# Reading a nanobody interface edit by edit: DUF3052 domain-containing protein

The target is the DUF3052 domain-containing protein from a Candidatus Saccharibacteria bacterium, and the binder is a nanobody.

Target: MARYSDKSLVNKLGLKTDMTSMFLHAPDEYYEALGIPVQLSDVKQYEFMHAFFTDKSRMAKEAPILVRNLADKGMLWISWPKKSAQKIVPSDITEQDLRDIFLPLGVVDIKVCAVTDVWSGLKFTWRKK

Starting nanobody: DVQLVESGGGSVQAGGSLRLSCAASGRTFGSVHTAWFRQAPGKEREFVVAIAVSSSKPSYADSVKGRFTISVDNAKDTVYLQMNSLKPEDTAVYYCAALDWDWQRWLFDMYWGLGTQVTVSS

Predicted starting complex, target first:
């Protein structure tokens, strides 16, 4: 039952096992929900990135580096706590904060989903010219 | 720069055990991820195990699952690799690695140790 749901998460995110990938600040339940081994990549550009934030100022500080390391056709997932979960995982981040921080860096949001019971996710890709 | 130094390599018979250590100096060890890689003669460097600083859940390569265990001592800036049930195909140079922020270049970068030789005899 739980493993079947975990396979569904990798499909939602578009993560494949042969992708160069980077995970930042990810909680244990995220790794369990993925249900596959996550291999660290020795590269400067990542095809898949997923970062988790609770603090807006930290997200703003780190966002330029995330985008700079995003591969040309890469997927950048940013997660923040759901409004319903903020009593458990306090956060000052809203969905609009993600757009305010990341859109000026040359990426655009293309998909939103629940990542876990606690975390929402917003998928960014490079803006098309 | 982060400087990483491995130790604990050596020769053992198949079925034996070794414990590798990796000590860091300079910047804070393992700011994002820490990992072990290995390179056998004539082969590309391959992933062995990684653990994110934010996680207690290591990710192991299939070839070492159940035999190798990573652990991190943040107080000593040291990473360990316990290697049990060693096989001849585990023979390689083992490299410690840390993925860290490079705020000067505005990117992530992987910092590597010099490597320690592990040889497993039949």
């Amino acid at each position: 039952m739980a493993r079947y749901s975990d396979k569904s998460l990798v499909n939602k995110l578009g993560l494949k096992t042969d992708m160069t990938s980077m995970f930042l600040h990810a909680p244990d339940e995220y790794y369990e929900a993925l249900g596959i081994p996550v291999q660290l990549s020795d590269v400067k550009q990542y095809e898949f990135m997923h970062a988790f934030f609770t603090d807006k100022s930290r997200m703003a500080k780190e966002a330029p580096i995330l985008v700079r390391n995003l591969a040309d056709k890469g997927m950048l997932w940013i997660s923040w706590p759901k409004k319903s979960a903020q009593k458990i995982v306090p956060s000052d981040i809203t969905e609009q904060d993600l757009r305010d921080i990341f859109l000026p860096l040359g990426v655009v949001d293309i998909k939103v989903c629940a990542v876990t019971d606690v975390w929402s996710g917003l998928k960014f890709t490079w803006r098309k010219k | 720069d982060v400087q990483l130094v491995e130790s604990g390599g050596g020769s053992v018979q198949a079925g034996g055990s070794l414990r590798l250590s990796c000590a860091a100096s300079g910047r804070t060890f393992g700011s994002v991820h820490t990992a072990w890689f290995r390179q056998a003669p004539g082969k590309e460097r391959e992933f062995v195990v990684a653990i994110a600083v934010s996680s207690s859940k290591p990710s192991y390569a299939d070839s070492v699952k159940g035999r190798f265990t990573i652990s991190v001592d943040n107080a000593k800036d040291t990473v360990y690799l316990q290697m049990n049930s060693l096989k001849p195909e585990d023979t390689a140079v083992y490299y410690c690695a840390a993925l860290d922020w490079d705020w000067q270049r505005w990117l992530f970068d992987m910092y590597w140790g010099l490597g320690t030789q592990v040889t497993v005899s039949s």

Everything below, the structures as well as the binding outcomes, comes out of computer models, and none of it has been measured. Residues are numbered straight along each chain, not by an antibody scheme. "The parent" means the best design so far, which each step edits.

## V32I

Step one is V32I, in CDR1. For this variant, predicted affinity for the target stays level with the parent's, so the parent is unchanged. Val32 rests against the target's Leu24, and Ile32 does the same. That is probably why so little happens: one greasy, branched side chain replaces another of similar size. Elsewhere, the binder's Phe108 picks up the target's Met49 but loses a hydrogen bond from its own backbone to Asn69.

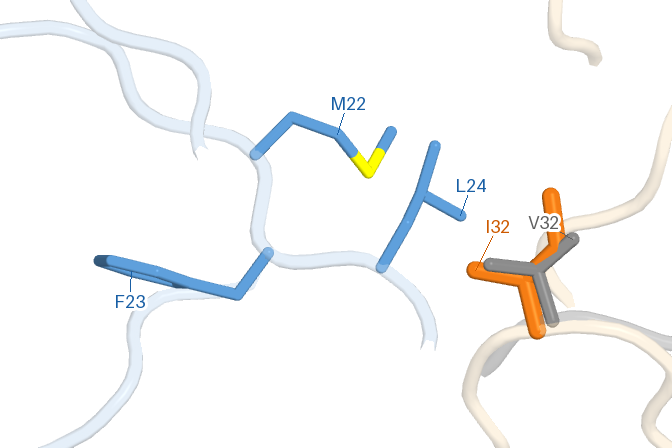
Close-up of V32I, with the old side chain in gray, the new one in orange and the target's Met22, Phe23 and Leu24 in blue. Each close-up shows one of several predicted models, with close polar atoms joined by dashes; some don't hold up in repeat predictions, and the text doesn't count them.

## S54N + F108P

This step joins S54N in CDR2 to F108P in CDR3. The pair is predicted to leave the binder far less potent than the parent, which stays. In the parent, Ser54 touches the target's His25 and its side chain hydrogen-bonds to the backbone of Ala26. Phe108 lies among Met22, Ile65, Leu66 and Asn69, with a backbone hydrogen bond to Asn69. The model can't place either new residue with confidence, so there are no new contacts to read. Proline lacks phenylalanine's aromatic ring and has no backbone N-H to donate, which may hurt here, but the step can't separate the two edits.

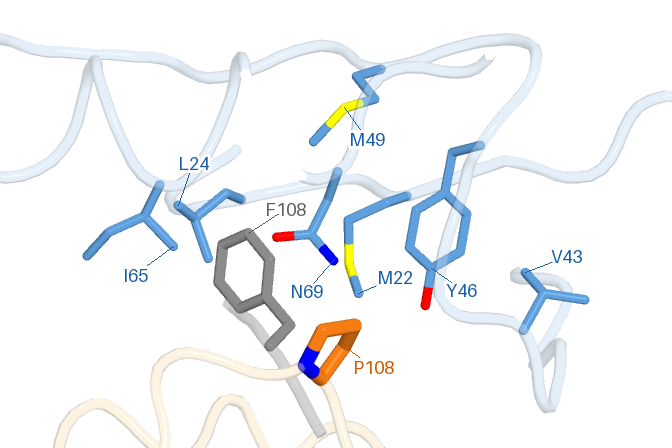
Close-up of F108P, with the target's Met22, Leu24, Val43, Tyr46, Met49, Ile65 and Asn69 drawn.

## L107R

Here a single CDR3 residue changes, L107R. Predicted binding by this variant trails the parent's by a wide margin, and the parent stays. Leu107 only grazes the target's Ile65 and Asn69, so it has little contact to lose. The model finds no reliable position for Arg107. A plausible reason is that a long, charged side chain sits poorly beside greasy Ile65, though the contacts don't show what goes wrong.

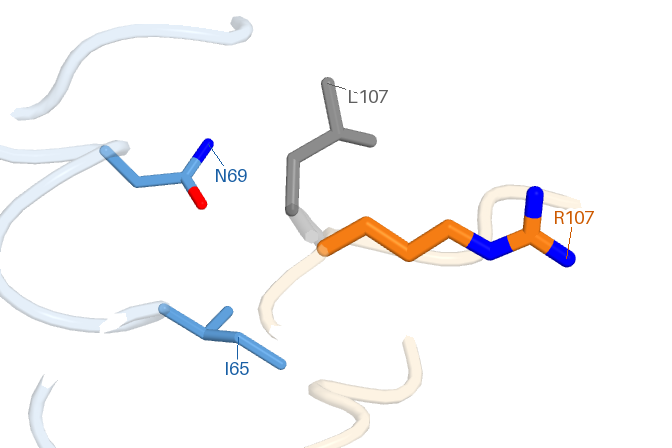
Close-up of L107R, with the variant laid onto the earlier design's pose and the target's Ile65 and Asn69 drawn.

## A52F

The edit is A52F, in CDR2. Predicted affinity goes up, and this variant becomes the new parent. Ala52 reaches only the target's Tyr31. Phe52 keeps that contact and adds Phe23, Val38 and Leu40. The likely reason is size: a large aromatic side chain covers greasy surface that alanine is too small to reach. There are trade-offs elsewhere. Val32 loses Leu24, and the backbone hydrogen bond to Asn69 now comes from Trp106 instead of Phe108.

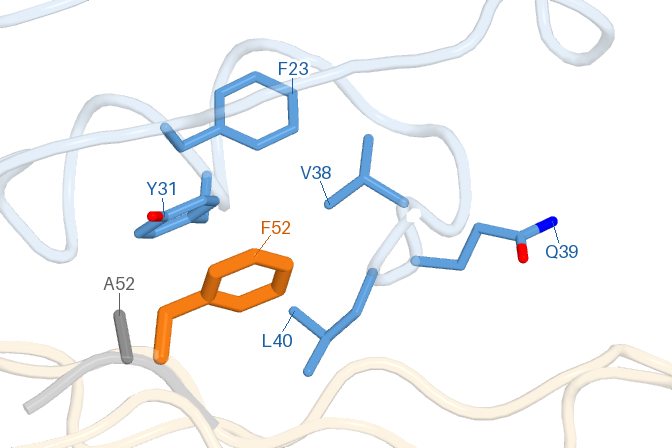
Close-up of A52F, with the target's Phe23, Tyr31, Val38, Gln39 and Leu40 drawn.

## S55N

Next door in CDR2, the edit is S55N. The prediction: a far worse binder, so the parent stays. Ser55 hydrogen-bonds to the target's Asp28 and rests on Tyr31. Asn55 keeps Tyr31 but loses the bond to Asp28. Asparagine can also form hydrogen bonds, so its extra bulk is the likelier problem. Trp106 also loses its backbone hydrogen bond to Asn69, while Leu99 gains a contact with Leu40.

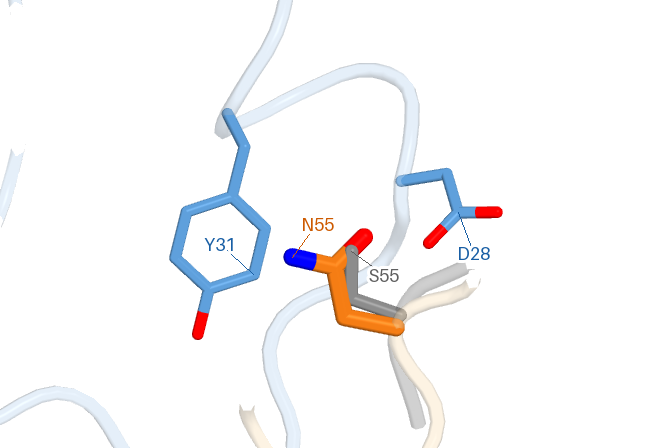
Close-up of S55N, with the target's Asp28 and Tyr31 drawn.

## L107Y + D109E

Both edits are in CDR3: L107Y and D109E. For the double variant, predicted affinity rises relative to the parent, and it becomes the new parent. Tyr107 grazes Ile65 and Asn69 just as Leu107 does. Asp109 forms a salt bridge with the target's Lys44, whereas Glu109 shows no steady contact with the target. On paper that looks like a loss, so the contacts don't explain the gain, and this step alone doesn't say which edit brings it.

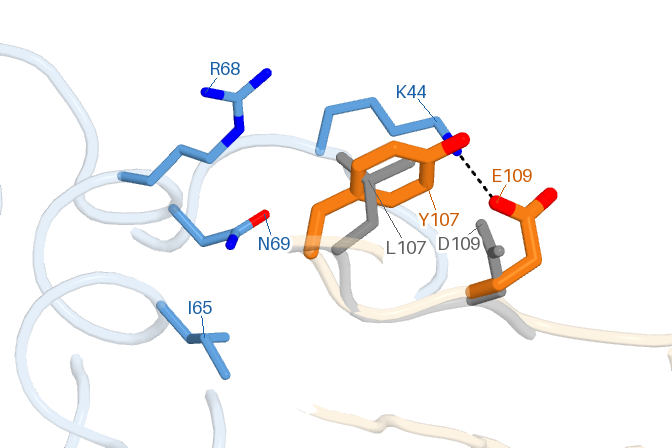
Close-up of L107Y and D109E, with the target's Lys44, Ile65, Arg68 and Asn69 drawn.

## Y107L

This edit, Y107L, puts leucine back at 107 while Glu109 remains. It is predicted to leave the binder as potent as the parent, which stays. Leu107 and Tyr107 both just brush Ile65 and Asn69, so either seems to serve at this spot. The step also helps untangle the previous one: with tyrosine gone and the level holding, D109E probably accounts for most of that gain.

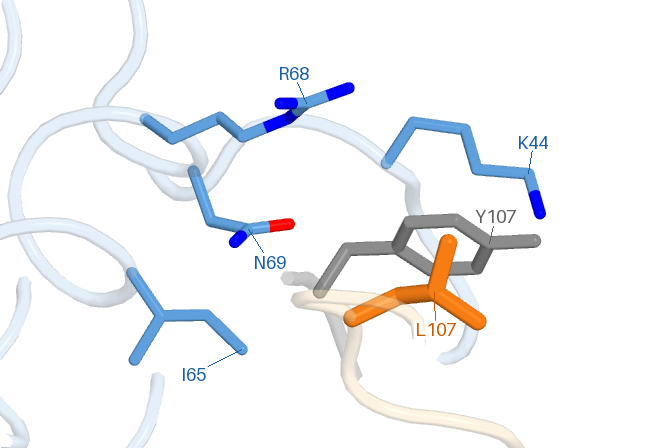
Close-up of Y107L, with the target's Lys44, Ile65, Arg68 and Asn69 drawn.

## S59R + W106G

S59R in CDR2 comes together with W106G in CDR3. Predicted binding by this variant trails the parent's, which stays. Ser59 touches the target's Val38, and its side chain hydrogen-bonds to the backbone there. Arg59 gives up both and lies against Tyr31. Trp106 covers Pro64 and Arg68. Gly106 has backbone hydrogen bonds to Arg68 and Asn69 but no side chain to cover anything. Lost coverage at 106 and the lost bond at 59 could each contribute, and the step doesn't divide the blame.

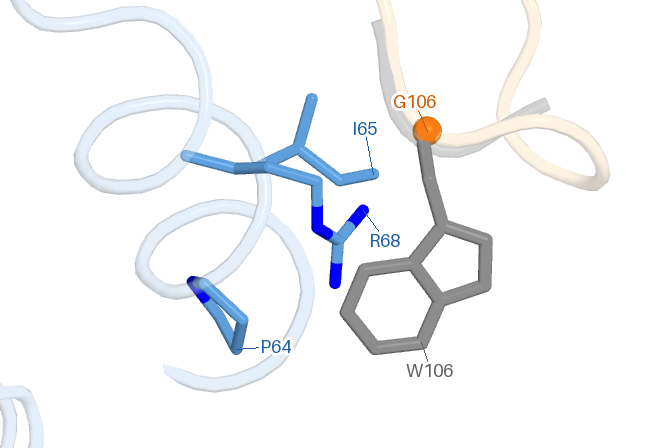
Close-up of W106G, with the target's Pro64, Ile65 and Arg68 drawn.

## S54F + Y107W

The edits are S54F in CDR2 and Y107W in CDR3. Predicted affinity goes down sharply, and the parent stays. Ser54's contact with His25 and its hydrogen bond to the backbone of Ala26 both vanish, and Phe54 merely skims Asp28. Trp107 still grazes Ile65 and Asn69 and now Lys44 too. The clearer loss is at 54, where phenylalanine's side chain cannot hydrogen-bond as serine's does, but the edits aren't tested apart.

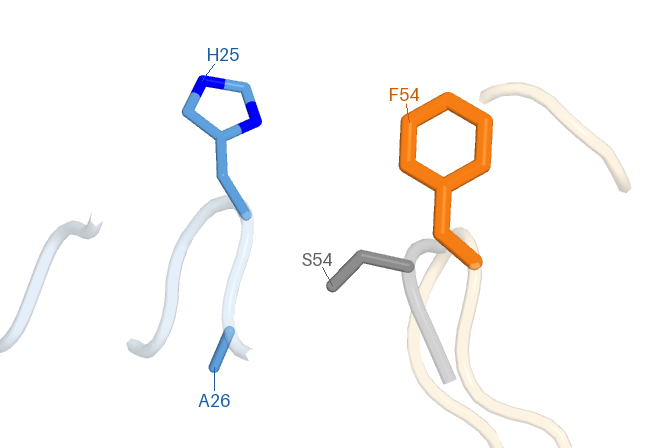
Close-up of S54F, with the target's His25 and Ala26 drawn.

## F52Y + W103L

This step pairs F52Y in CDR2 with W103L in CDR3. The prediction: a worse binder, and the parent stays. Tyr52 keeps all of Phe52's contacts and adds a side-chain hydrogen bond to the backbone of the target's Gln39. Trp103 rests on Lys61, while the smaller Leu103 moves to Ile65. The loss of a big aromatic at 103 may matter, but the contacts alone don't settle it.

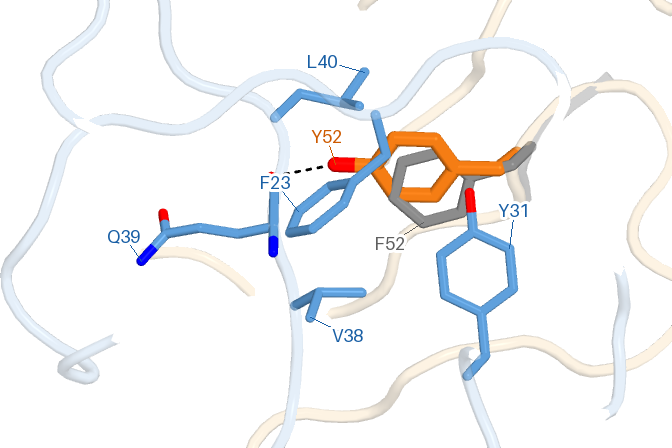
Close-up of F52Y, with the target's Phe23, Tyr31, Val38, Gln39 and Leu40 drawn.

## A50S + F52Y

Both edits are in CDR2: A50S and F52Y. For this variant, predicted affinity falls relative to the parent, which stays. Ser50 keeps Ala50's contact with Leu40 and adds a side-chain hydrogen bond to the backbone of Val38. Tyr52 again gains its bond to Gln39's backbone. So contacts are added, yet the prediction drops. One possible reason is the cost of burying extra polar groups against a greasy patch.

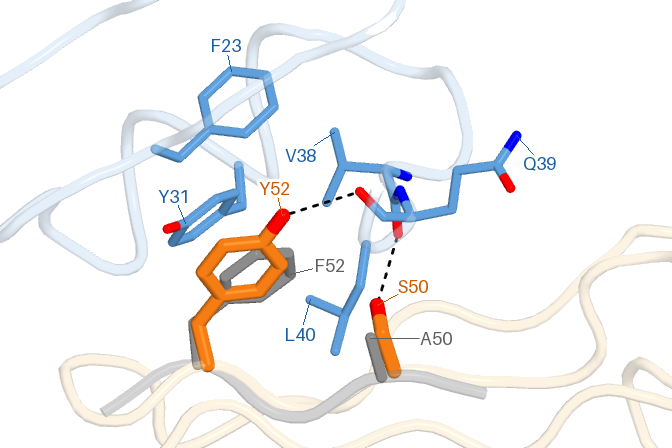
Close-up of F52Y and A50S, with the target's Phe23, Tyr31, Val38, Gln39 and Leu40 drawn.

## L99Y + D102H

Two CDR3 edits come together, L99Y and D102H. The pair is predicted to make the binder far less potent than the parent, which stays. Leu99 sits against the target's Met22, while Asp102 has no steady contact. The model can't place Tyr99 or His102 with confidence. Tyrosine is bulkier and more polar than leucine, which may not suit the spot by Met22, but D102H could share the blame.

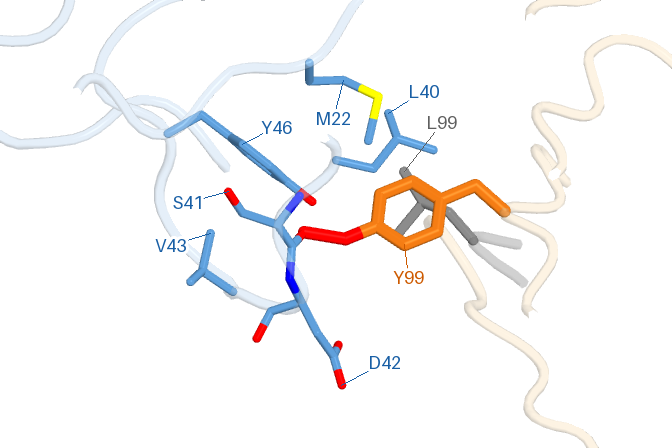
Close-up of L99Y, with the target's Met22, Leu40, Ser41, Asp42, Val43 and Tyr46 drawn.

## A50V + S56Y

In CDR2, A50V joins S56Y. Predicted binding falls far short of the parent's, and the parent stays. Val50 still touches Leu40. Ser56 hydrogen-bonds to the target's Asp28 through both its side chain and its backbone; Tyr56 loses those bonds and only brushes Asp28. Tyrosine's bulk may be what disrupts them. Ser59 also loses its packing against Val38, and either edit could be involved.

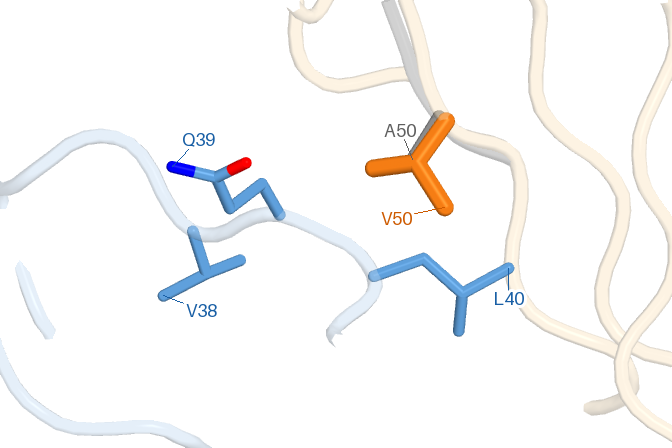
Close-up of A50V, with the target's Val38, Gln39 and Leu40 drawn.

## S54D + W106L

S54D in CDR2 is combined with W106L in CDR3. Predicted affinity goes up, and this variant becomes the new parent. Asp54 gives up Ser54's contacts and just skims Ala26 and Asp28. Leu106 keeps Pro64 and Arg68, adds Ile65, and has a backbone hydrogen bond to Asn69. A compact greasy side chain beside Ile65 is a reasonable explanation, but the edits aren't separated, and nothing in the contacts shows what Asp54 contributes.

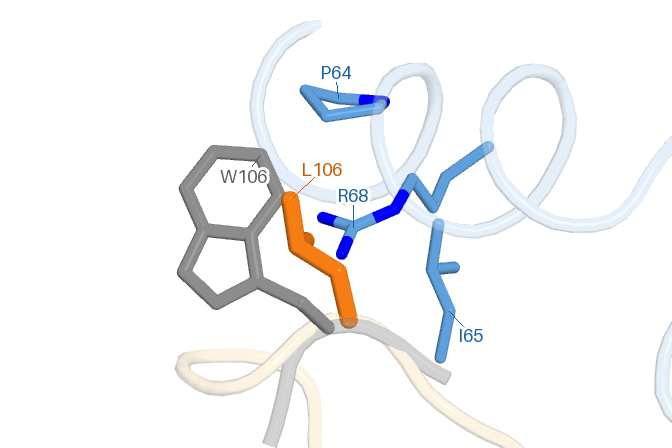
Close-up of W106L, with the target's Pro64, Ile65 and Arg68 drawn.

## F52Y + Y107Q

The edits are F52Y in CDR2 and Y107Q in CDR3. The prediction: a far worse binder, so the parent stays. Tyr52 holds Phe52's contacts plus the bond to Gln39's backbone, and Gln107 grazes Ile65 and Asn69 as Tyr107 does. Trp103 loses Leu24. These changes look too small for so large a drop, so the contacts leave it unexplained.

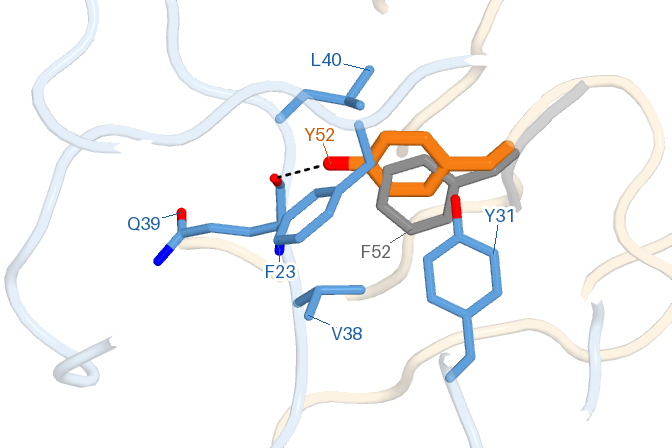
Close-up of F52Y, with the target's Phe23, Tyr31, Val38, Gln39 and Leu40 drawn.

## K57N

The edit is K57N, in CDR2. For this variant, predicted affinity stays level with the parent's, and the parent is kept. Lys57 forms a salt bridge with the target's Glu32. Asn57 swaps it for a hydrogen bond and still touches Glu32. A neutral polar partner seems to be enough here, even though Phe47 loses its contact with Val38.

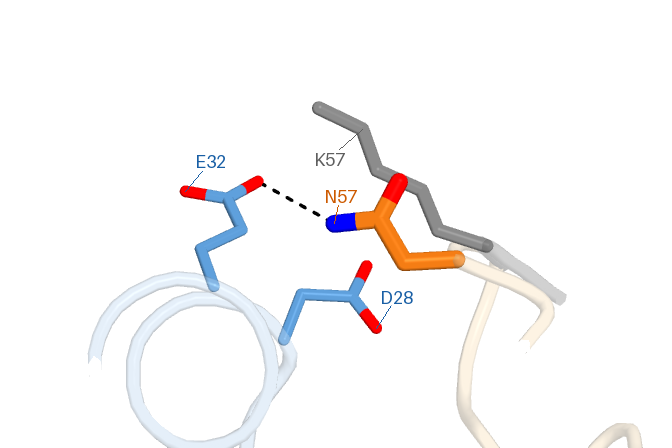
Close-up of K57N, with the target's Asp28 and Glu32 drawn.

## S59G

Here S59G removes a CDR2 side chain. It is predicted to leave the binder less potent than the parent, which stays. Ser59's packing on Val38 and its bond to the backbone there disappear, and Gly59 only grazes Pro37. With no side chain, glycine can't replace either contact, which probably explains the drop. Phe47 loses Val38 as well.

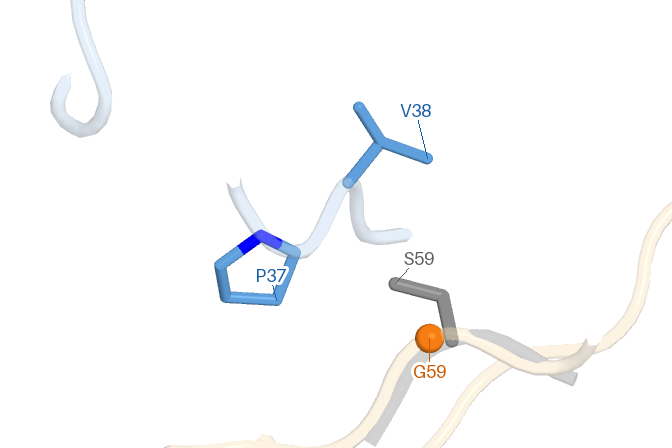
Close-up of S59G, with the target's Pro37 and Val38 drawn.

## S56G

The edit is S56G, also in CDR2. Predicted binding trails the parent's, and the parent stays. Ser56's side-chain and backbone hydrogen bonds to Asp28 are both gone, and Gly56 has no steady contact with the target. Losing the hydroxyl is the likely root of it.

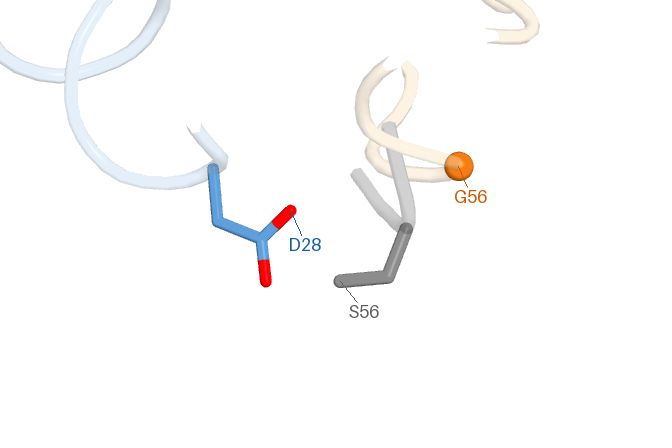
Close-up of S56G, with the target's Asp28 drawn.

## The best design, and what this target wants

The best design carries A52F, S54D, W106L, L107Y and D109E, and is predicted to bind far better than the start.

Final nanobody: DVQLVESGGGSVQAGGSLRLSCAASGRTFGSVHTAWFRQAPGKEREFVVAIFVDSSKPSYADSVKGRFTISVDNAKDTVYLQMNSLKPEDTAVYYCAALDWDWQRLYFEMYWGLGTQVTVSS

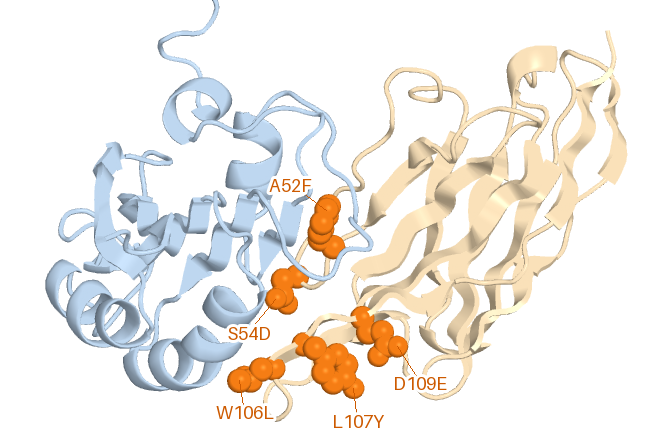
The whole final complex, with the target in pale blue, the binder in pale orange and the side chains that differ from the start as orange spheres.

The predictions favor a large aromatic at 52, over the target's Phe23, Tyr31, Val38 and Leu40. Phenylalanine is the safe choice, since tyrosine appears only in losing pairs and is never tested alone.

They favor small serines at 55, 56 and 59. The first two hydrogen-bond to Asp28, and the third to the backbone of Val38. Avoid asparagine at 55 and glycine at 56 or 59; tyrosine at 56 and arginine at 59 also look poor, though only in pairs. At 57, either lysine or asparagine can answer Glu32.

In CDR3, keep greasy side chains at 99, 106 and 108, facing Met22, Ile65 and their neighbors. Leucine at 106 looks good, with the caveat that it arrives alongside Asp54. Position 107 accepts leucine or tyrosine but not arginine. Glutamate at 109 seems to help for reasons the contacts don't reveal.

The wider lesson is that more contacts don't guarantee a better prediction: match greasy to greasy, keep the small hydrogen-bonding serines, and be wary of adding polarity or bulk where the fit is already close.